An arginine, the very last residue of the target sequence, sits at one edge of this binding site, at the tip of a loop beside a group of helices. The target is a peptidoglycan-binding domain-containing protein from Ottowia, possibly just one domain of it, and the binder is an antibody Fv. All structures and binding effects described here are computed, not measured.

Target sequence: MVTAPLPGRPEPAPVVAPARLTLRDAQTRLNGMGYDAGPADGVVGRRTAAALRAFQRDHGLPDSGRLDEATRQALTAPR

Starting design: VH: QVQLVQSGAEVKKPGSSVKVSCKASGGISSKYSVSWVRQAPGQGLEWMGGIYRVDGYTNYAQKFQGRVTITADESSAYMELSSLRSEDTAVYYCATETYPPVGKLREYWGQGTLVTVSS VL: DIQMTQSPSTLSASVGDRVTITCRASQNVYLLLAWYQQKPGKAPNLLIYKGSNLGTGVPSRFSGSGSGTEFTLTISSLQPDDLATYYCQQQFKLYTFGQGTKVEVK

Backbone model:
Amino acid sequence: MVTAPLPGRPEPAPVVAPARLTLRDAQTRLNGMGYDAGPADGVVGRRTAAALRAFQRDHGLPDSGRLDEATRQALTAPR
Amino acid sequence: QVQLVQSGAEVKKPGSSVKVSCKASGGISSKYSVSWVRQAPGQGLEWMGGIYRVDGYTNYAQKFQGRVTITADESSAYMELSSLRSEDTAVYYCATETYPPVGKLREYWGQGTLVTVSS
Amino acid sequence: DIQMTQSPSTLSASVGDRVTITCRASQNVYLLLAWYQQKPGKAPNLLIYKGSNLGTGVPSRFSGSGSGTEFTLTISSLQPDDLATYYCQQQFKLYTFGQGTKVEVK
Repeated sequence: MVTAPLPGRPEPAPVVAPARLTLRDAQTRLNGMGYDAGPADGVVGRRTAAALRAFQRDHGLPDSGRLDEATRQALTAPR
Repeated sequence: QVQLVQSGAEVKKPGSSVKVSCKASGGISSKYSVSWVRQAPGQGLEWMGGIYRVDGYTNYAQKFQGRVTITADESSAYMELSSLRSEDTAVYYCATETYPPVGKLREYWGQGTLVTVSS
Repeated sequence: DIQMTQSPSTLSASVGDRVTITCRASQNVYLLLAWYQQKPGKAPNLLIYKGSNLGTGVPSRFSGSGSGTEFTLTISSLQPDDLATYYCQQQFKLYTFGQGTKVEVK
């Protein structure tokens, strides 16, 4: 039998993989926060890009207008 | 206008589970989130997890992953903590926030629910 | 996980004093930081969100500043009603509270 690492130490809890926030999910959350992203349809239109920029500016994030990694992280946790 | 009312205090034995409810009165939109925060006696605040009510999406603090389950319906949220230990003795709070159509964040907290875990 | 460290852990000040509390994040949280006040036996109450925005009904003697990894809560003129413990909370990657700062009014 292969010995478990470090007998007597409990195994660490599994690391929760970051939830992958879809564009549709982001649109829903932006709308819920009062940023007008338009329909939550998973398509980047003018309203979605504008909502992303407004969110990014309000939160001191890079003003890309896109669902970049920093923006995804900021939108992932429930608020 | 908005009140979060939590279920009453509980005394539990180690190894059991507890389910605390949080009922929103007034007009909390289903688009908002509910978070659960606990505080052991004499200790600081500890975020446990939350649920995004609009889509049911949940996140949990790594410390509680596997023991906590957060759910919600139209007017209420629920937090269930399993495999209770004495160090889970704490006051458990629910909290939610809303953005009114014009700009201001409002945040509402429940009154807290004491859960005591003792042999 | 993002660690949040507050200083000081406890402070004692007189009515009218300017009080500052600092909060340091282990990594960049941009402006996604909140400050909470908790009075004994009560639920926490939001003071500041997004680094510097006053919560609803919060007196103007409270202010927040900072970005990135270092943030400050300031009470410009301490009042007896400000006896409480103050917590910062990063809101960028899930949520993490600082350990708290207990403010005692002399």

Numbering is sequential along each chain, not by an antibody scheme. Binder residues are marked heavy-chain or light-chain; all others belong to the target.

## Heavy-chain Y52D with light-chain L31Y

Heavy-chain Tyr52 rests against Arg29 and Pro78. Light-chain Leu31 lies on His59 and Gly60 and makes a backbone-to-backbone hydrogen bond with His59. With both replaced, predicted binding is sharply down. No reliable pose emerges, and the two effects cannot be separated.

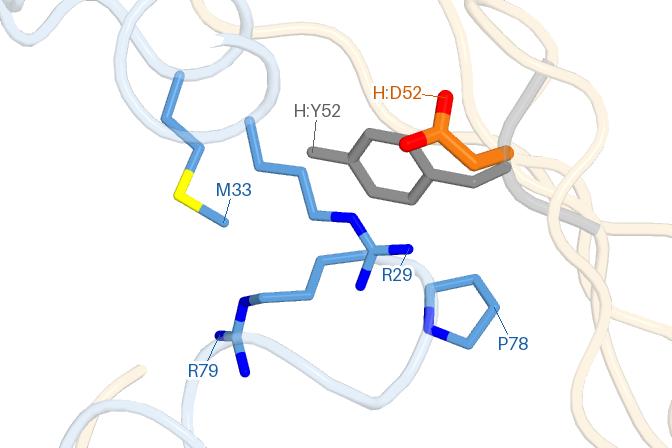
Heavy-chain Y52D overlaid on the earlier pose near Arg29 and Pro78, with the old side chain gray, the new one orange and target residues blue. The close-ups each come from a single predicted structure, whose polar contacts are dashed; the text follows the consensus of the predictions, so the two can differ.

## Heavy-chain Y57V with light-chain L94E

Heavy-chain Tyr57 touches Arg29 and Thr76, and light-chain Leu94 touches Ala77. If the binder takes on both substitutions, engagement is predicted to be roughly preserved. The valine only grazes Arg29 and the glutamate finds no lasting partner, while light-chain Tyr95 gains a hydrogen bond to the Ala77 backbone. Neither original side chain seems essential, and neither substitution is kept.

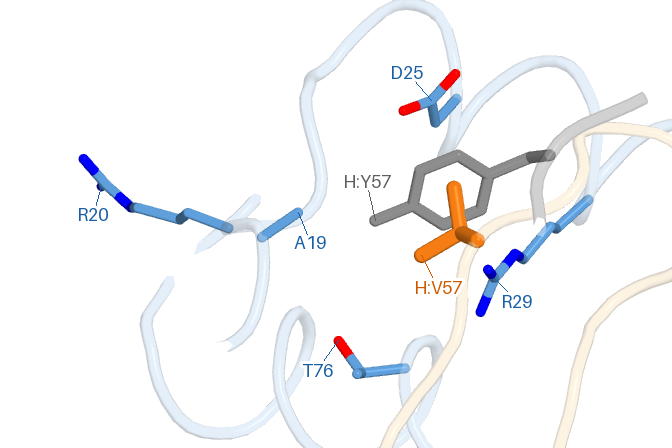
Heavy-chain Y57V near Arg29 and Thr76.

## Light-chain L31S

Serine replaces the leucine lying on His59 and Gly60. This weakens predicted affinity and leaves the pose uncertain. Serine retains the backbone atoms for the His59 hydrogen bond, so leucine's nonpolar packing probably matters in its own right.

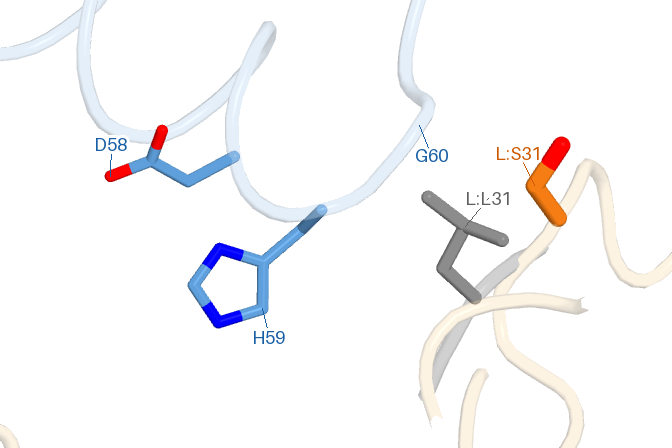
Light-chain L31S beside Asp58, His59 and Gly60.

## Heavy-chain N59D

Heavy-chain Asn59 hydrogen-bonds to the Thr76 backbone. Against the best design so far, N59D keeps predicted affinity near baseline. Aspartate lacks the amide donor and rests on Pro78 instead, as heavy-chain Tyr57 now does too. The hydrogen bond appears replaceable, but asparagine stays.

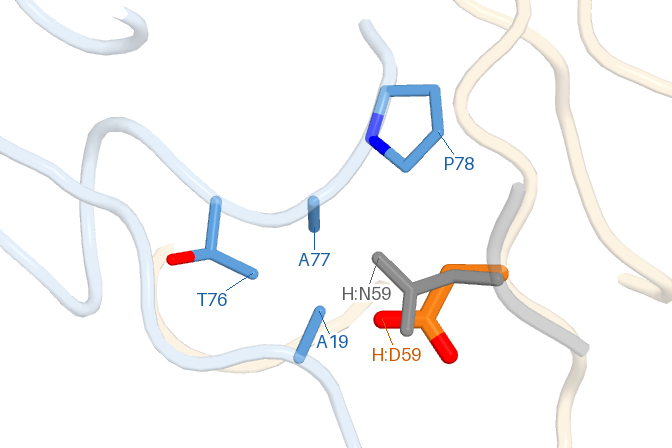
Heavy-chain N59D near Thr76 and Pro78.

## Light-chain F92E

Light-chain Phe92 covers Ala70, Gln73 and Ala74 on a target helix. The prediction for F92E is a large loss in affinity. The complex has no dependable pose, plausibly because two alanines offer a carboxylate nothing in exchange for the water it sheds.

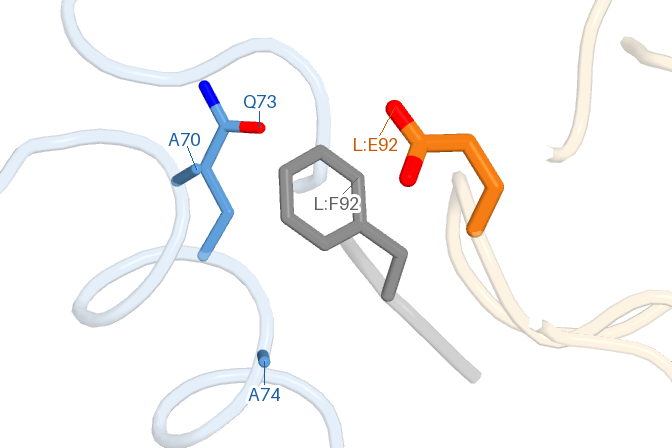
Light-chain F92E facing Ala70, Gln73 and Ala74.

## Heavy-chain Y32E with light-chain L31Y

Heavy-chain Tyr32 has no consistent target contact, while light-chain Leu31 sits on His59 and Gly60. Together, the substitutions severely undermine the modelled interaction, and the pose is unresolved. L31Y is the common suspect in two large losses, but it is never tested alone.

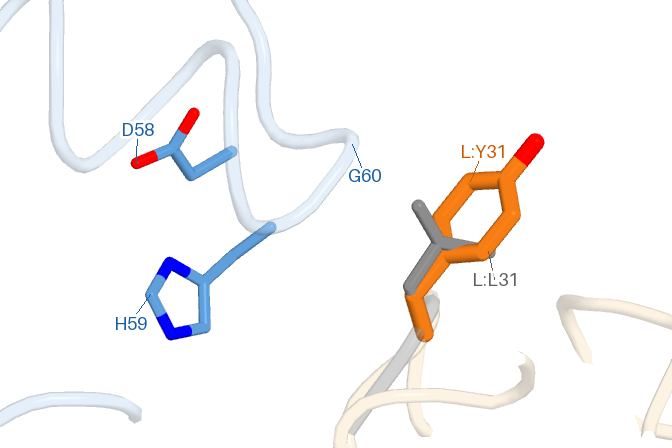
Light-chain L31Y overlaid on the earlier pose beside His59 and Gly60.

## Light-chain F92M

Methionine replaces the ring over Ala70, Gln73 and Ala74. Predicted binding is essentially flat. The new side chain keeps Ala70 and Gln73 but misses Ala74. Given the glutamate result, this patch seems to need nonpolar bulk more than aromaticity. Phenylalanine stays.

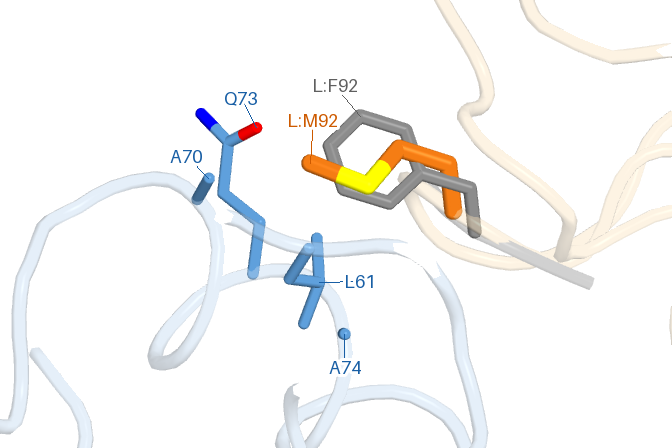
Light-chain F92M against Ala70, Gln73 and Ala74.

## Light-chain L94H

Light-chain Leu94 touches only Ala77. With histidine there, engagement is expected to be about the same. Like the earlier glutamate, histidine makes no persistent contact, suggesting a peripheral position. Leucine is retained.

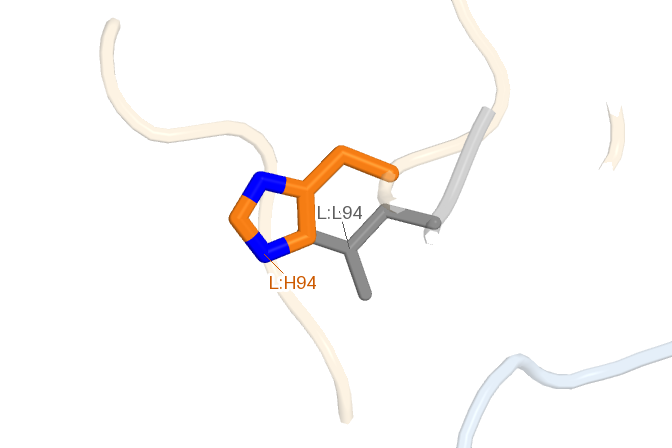
Light-chain L94H, with the old binder overlaid on the new pose and no target residue near enough to draw.

## Heavy-chain V54T

Heavy-chain Val54, in CDR-H2, leans on Thr28. V54T greatly improves predicted affinity and is carried forward. Threonine only brushes Thr28, so the contacts do not explain the gain. Swapping a methyl for a hydroxyl might suit a partly exposed position, but that is conjecture.

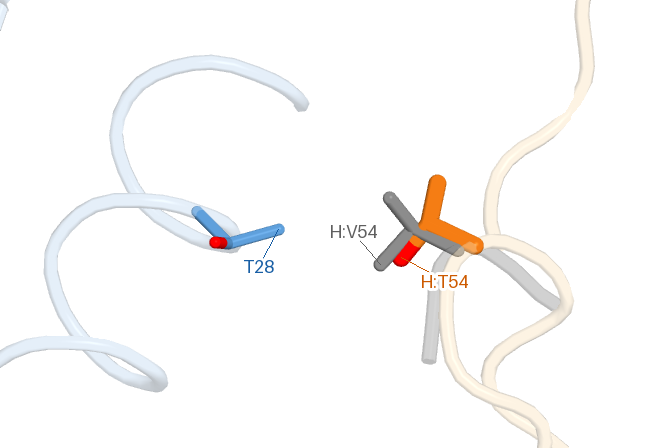
Heavy-chain V54T beside Thr28.

## Light-chain Y30R

Light-chain Tyr30 spreads across Gly60, Leu61, Pro62 and Ala70. Against the best design so far, Y30R lowers predicted affinity steeply. No trustworthy pose remains. This largely nonpolar surface probably suits a flat ring better than a flexible, charged side chain.

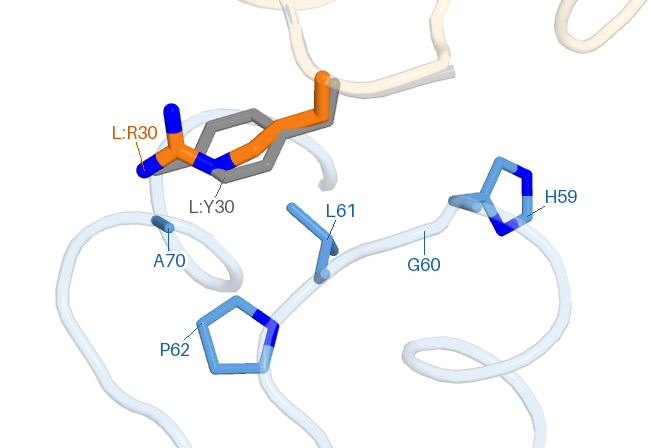
Light-chain Y30R overlaid on the earlier pose near Gly60, Leu61, Pro62 and Ala70.

## Heavy-chain Y57M with heavy-chain P100E

Heavy-chain Tyr57 now touches Arg29, and heavy-chain Pro100 has no stable target contact. The prediction for the pair is a gain in affinity, and both are carried forward. Methionine reaches Ala19, Arg20 and Leu21, while the glutamate stays clear of the target. Heavy-chain Thr54 and Asp55 settle against Thr28 and Asp25, respectively, and heavy-chain Asn59 leaves Pro78. The methionine's packing is a plausible cause, though this variant cannot divide the credit.

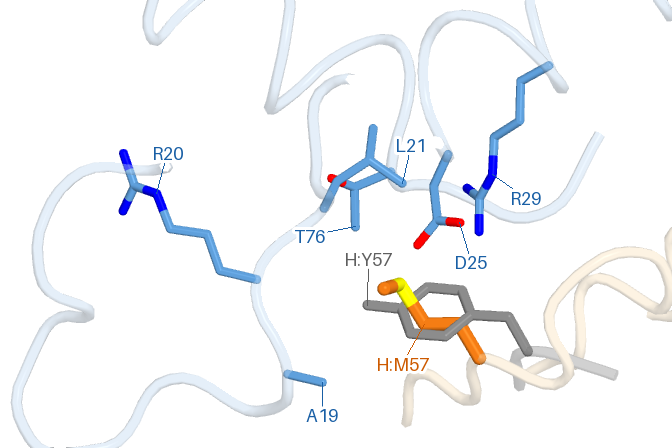
Heavy-chain Y57M near Ala19, Arg20, Leu21 and Arg29.

## Light-chain L32V

Light-chain Leu32 bridges His59 and Ala74. L32V undermines the modelled interaction. Valine holds His59 but loses Ala74, and heavy-chain Thr54 slips off Thr28. One carbon shorter, it probably cannot span both helices.

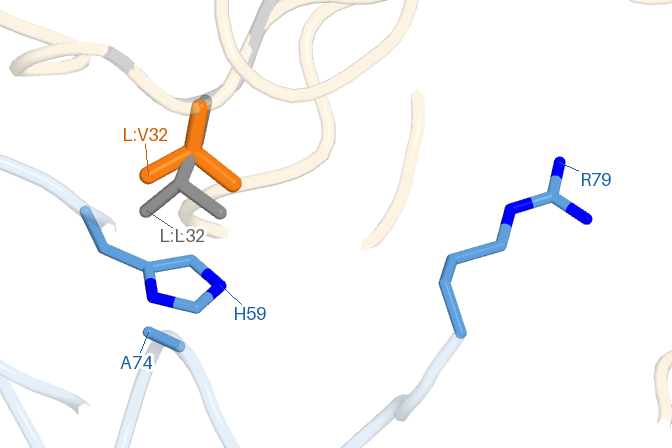
Light-chain L32V between His59 and Ala74.

## Heavy-chain M57Y

Heavy-chain Met57, which lies along Ala19, Arg20 and Leu21, reverts to tyrosine while heavy-chain Glu100 remains. Predicted binding is down. Tyrosine hydrogen-bonds to the Ala19 backbone and touches Thr76, but the packing of heavy-chain Thr54 and Asp55 is lost. This isolates a benefit from methionine, whose long, flexible chain may fit against Leu21 as neither the ring nor the short valine does.

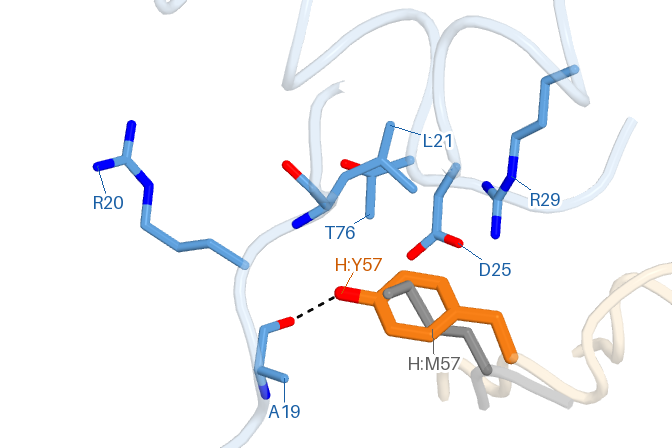
Heavy-chain M57Y near Ala19, Leu21 and Thr76.

## Light-chain L31D

Aspartate replaces the leucine on His59 and Gly60. Engagement is predicted to be badly impaired, and no convincing pose is found. As with serine, nonpolar packing is presumably lost, and repulsion from nearby Asp58 could add to the cost.

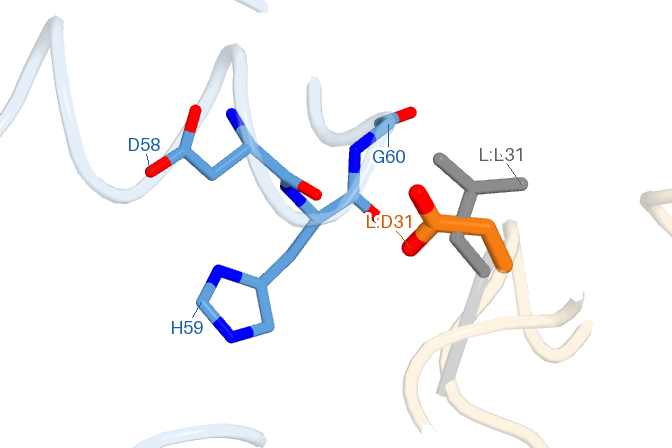
Light-chain L31D beside Asp58, His59 and Gly60.

## Light-chain Q91Y

In the best design so far, light-chain Gln91 makes only glancing contact with Ala77 and Arg79. Q91Y improves predicted affinity and is carried forward. The ring packs against both, and the contacts around the target's tail reorganize. Heavy-chain Glu107 forms a salt bridge with Arg79, heavy-chain Tyr99 hydrogen-bonds to the Pro78 backbone, and heavy-chain Glu97 shifts its packing from Arg79 to Pro78, which light-chain Tyr95 releases. The larger side chain may fill spare room and seat the tail against CDR-H3.

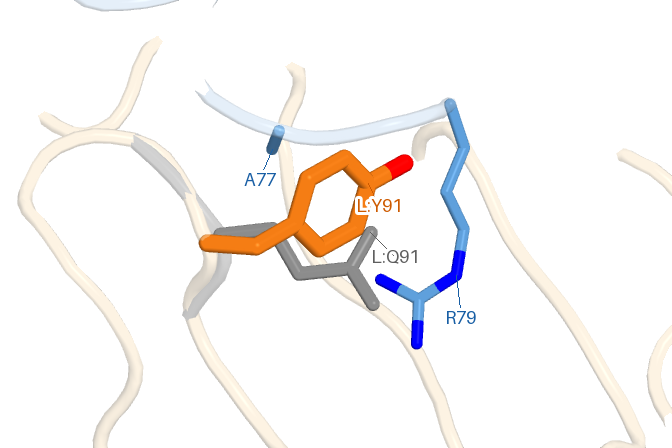
Light-chain Q91Y by Ala77 and Arg79, with the old binder overlaid on the new pose.

## Heavy-chain L105I

Heavy-chain Leu105 rests against Arg79. Relative to the best design so far, L105I lowers predicted affinity. Isoleucine still touches Arg79, but heavy-chain Glu97 loses Pro78, light-chain Tyr49 loses Arg79 and light-chain Tyr91 loses Ala77. New packing of light-chain Tyr30 on Ala70 and light-chain Tyr95 on Pro78 evidently does not compensate. Branching nearer the backbone may distort the pocket around the tail.

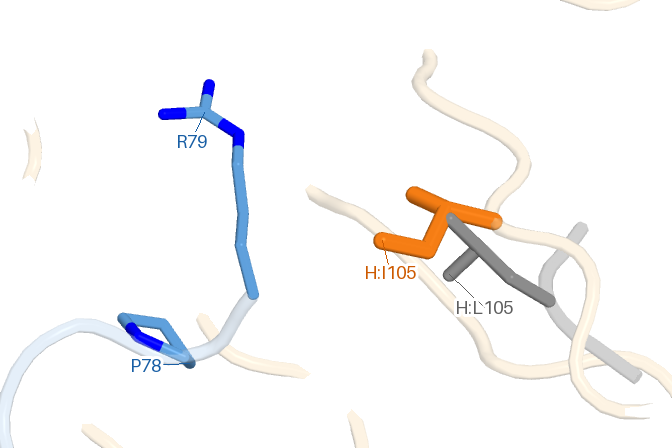
Heavy-chain L105I beside Pro78 and Arg79.

## Heavy-chain E107A with light-chain L94F

Heavy-chain Glu107 pairs with Arg79, and light-chain Leu94 now just skims Gln73. The prediction for the two substitutions is a loss in affinity. The pose shifts, the salt bridge disappears, and phenylalanine also only skims Gln73. Heavy-chain Glu97 and Tyr99 lose their Pro78 contacts, and light-chain Tyr49 leaves Arg79. Given the earlier tolerance at light-chain position 94, the missing charge is the likelier cause, though it is not isolated.

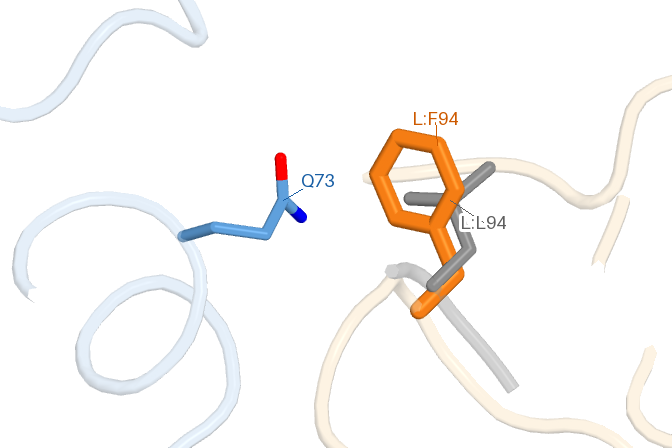
Light-chain L94F near Gln73.

## Heavy-chain L105P

Proline replaces the leucine against Arg79. This undermines the modelled interaction. Proline has no sustained target contact, and the same Pro78 and Arg79 contacts of heavy-chain Glu97, heavy-chain Tyr99 and light-chain Tyr49 are lost. Together with the isoleucine result, this suggests that leucine's particular shape supports the pocket.

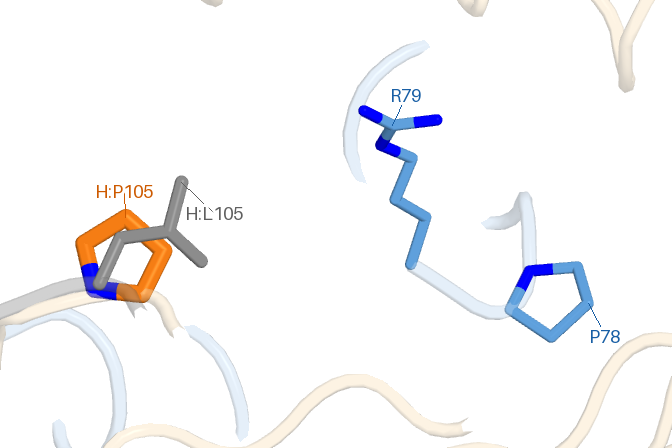
Heavy-chain L105P near Pro78 and Arg79.

## The resulting design

The best design overall carries heavy-chain V54T, Y57M and P100E with light-chain Q91Y. It is predicted to bind far better than the start, with a confidently modelled interface.

Final design: VH: QVQLVQSGAEVKKPGSSVKVSCKASGGISSKYSVSWVRQAPGQGLEWMGGIYRTDGMTNYAQKFQGRVTITADESSAYMELSSLRSEDTAVYYCATETYEPVGKLREYWGQGTLVTVSS VL: DIQMTQSPSTLSASVGDRVTITCRASQNVYLLLAWYQQKPGKAPNLLIYKGSNLGTGVPSRFSGSGSGTEFTLTISSLQPDDLATYYCQQYFKLYTFGQGTKVEVK

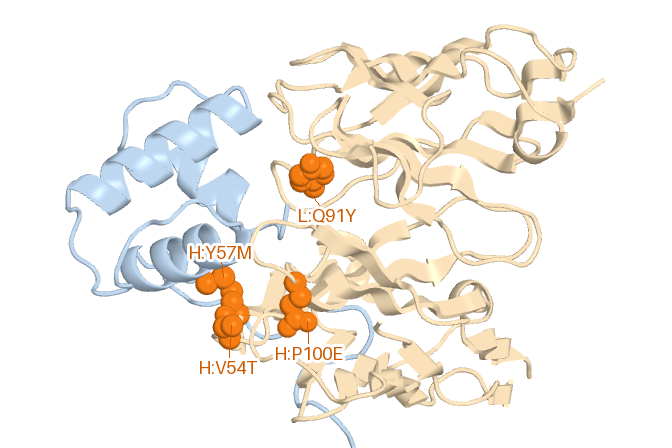
The whole final complex, with the target pale blue, the binder pale orange and side chains that differ from the start as orange spheres.

## What this target wants

The predictions favor enclosing Pro78 and Arg79 between the two chains. Heavy-chain Glu97 and Glu107 supply acidic partners for the arginine, heavy-chain Leu105 and light-chain Tyr49 and Tyr91 pack around it, and light-chain Tyr36 and Gln89 add hydrogen bonds.

Across His59 to Pro62 and Ala70 to Ala74, they favor sizeable nonpolar or aromatic side chains: light-chain Tyr30, Leu31, Leu32 and Phe92, with methionine tolerated at the last. On the CDR-H2 side, they favor heavy-chain Met57 against Leu21 and heavy-chain Thr54, whose benefit is unexplained. Heavy-chain Tyr52 and Asp55 hold Arg29, though neither is tested alone.

The predictions argue against charge at light-chain positions 30, 31 and 92, smaller side chains at light-chain 31 and 32, and isoleucine or proline at heavy-chain 105. Removing the acid at heavy-chain 107 also looks risky. Heavy-chain 59 and light-chain 94 appear more forgiving, although no substitution tried there brings a predicted gain.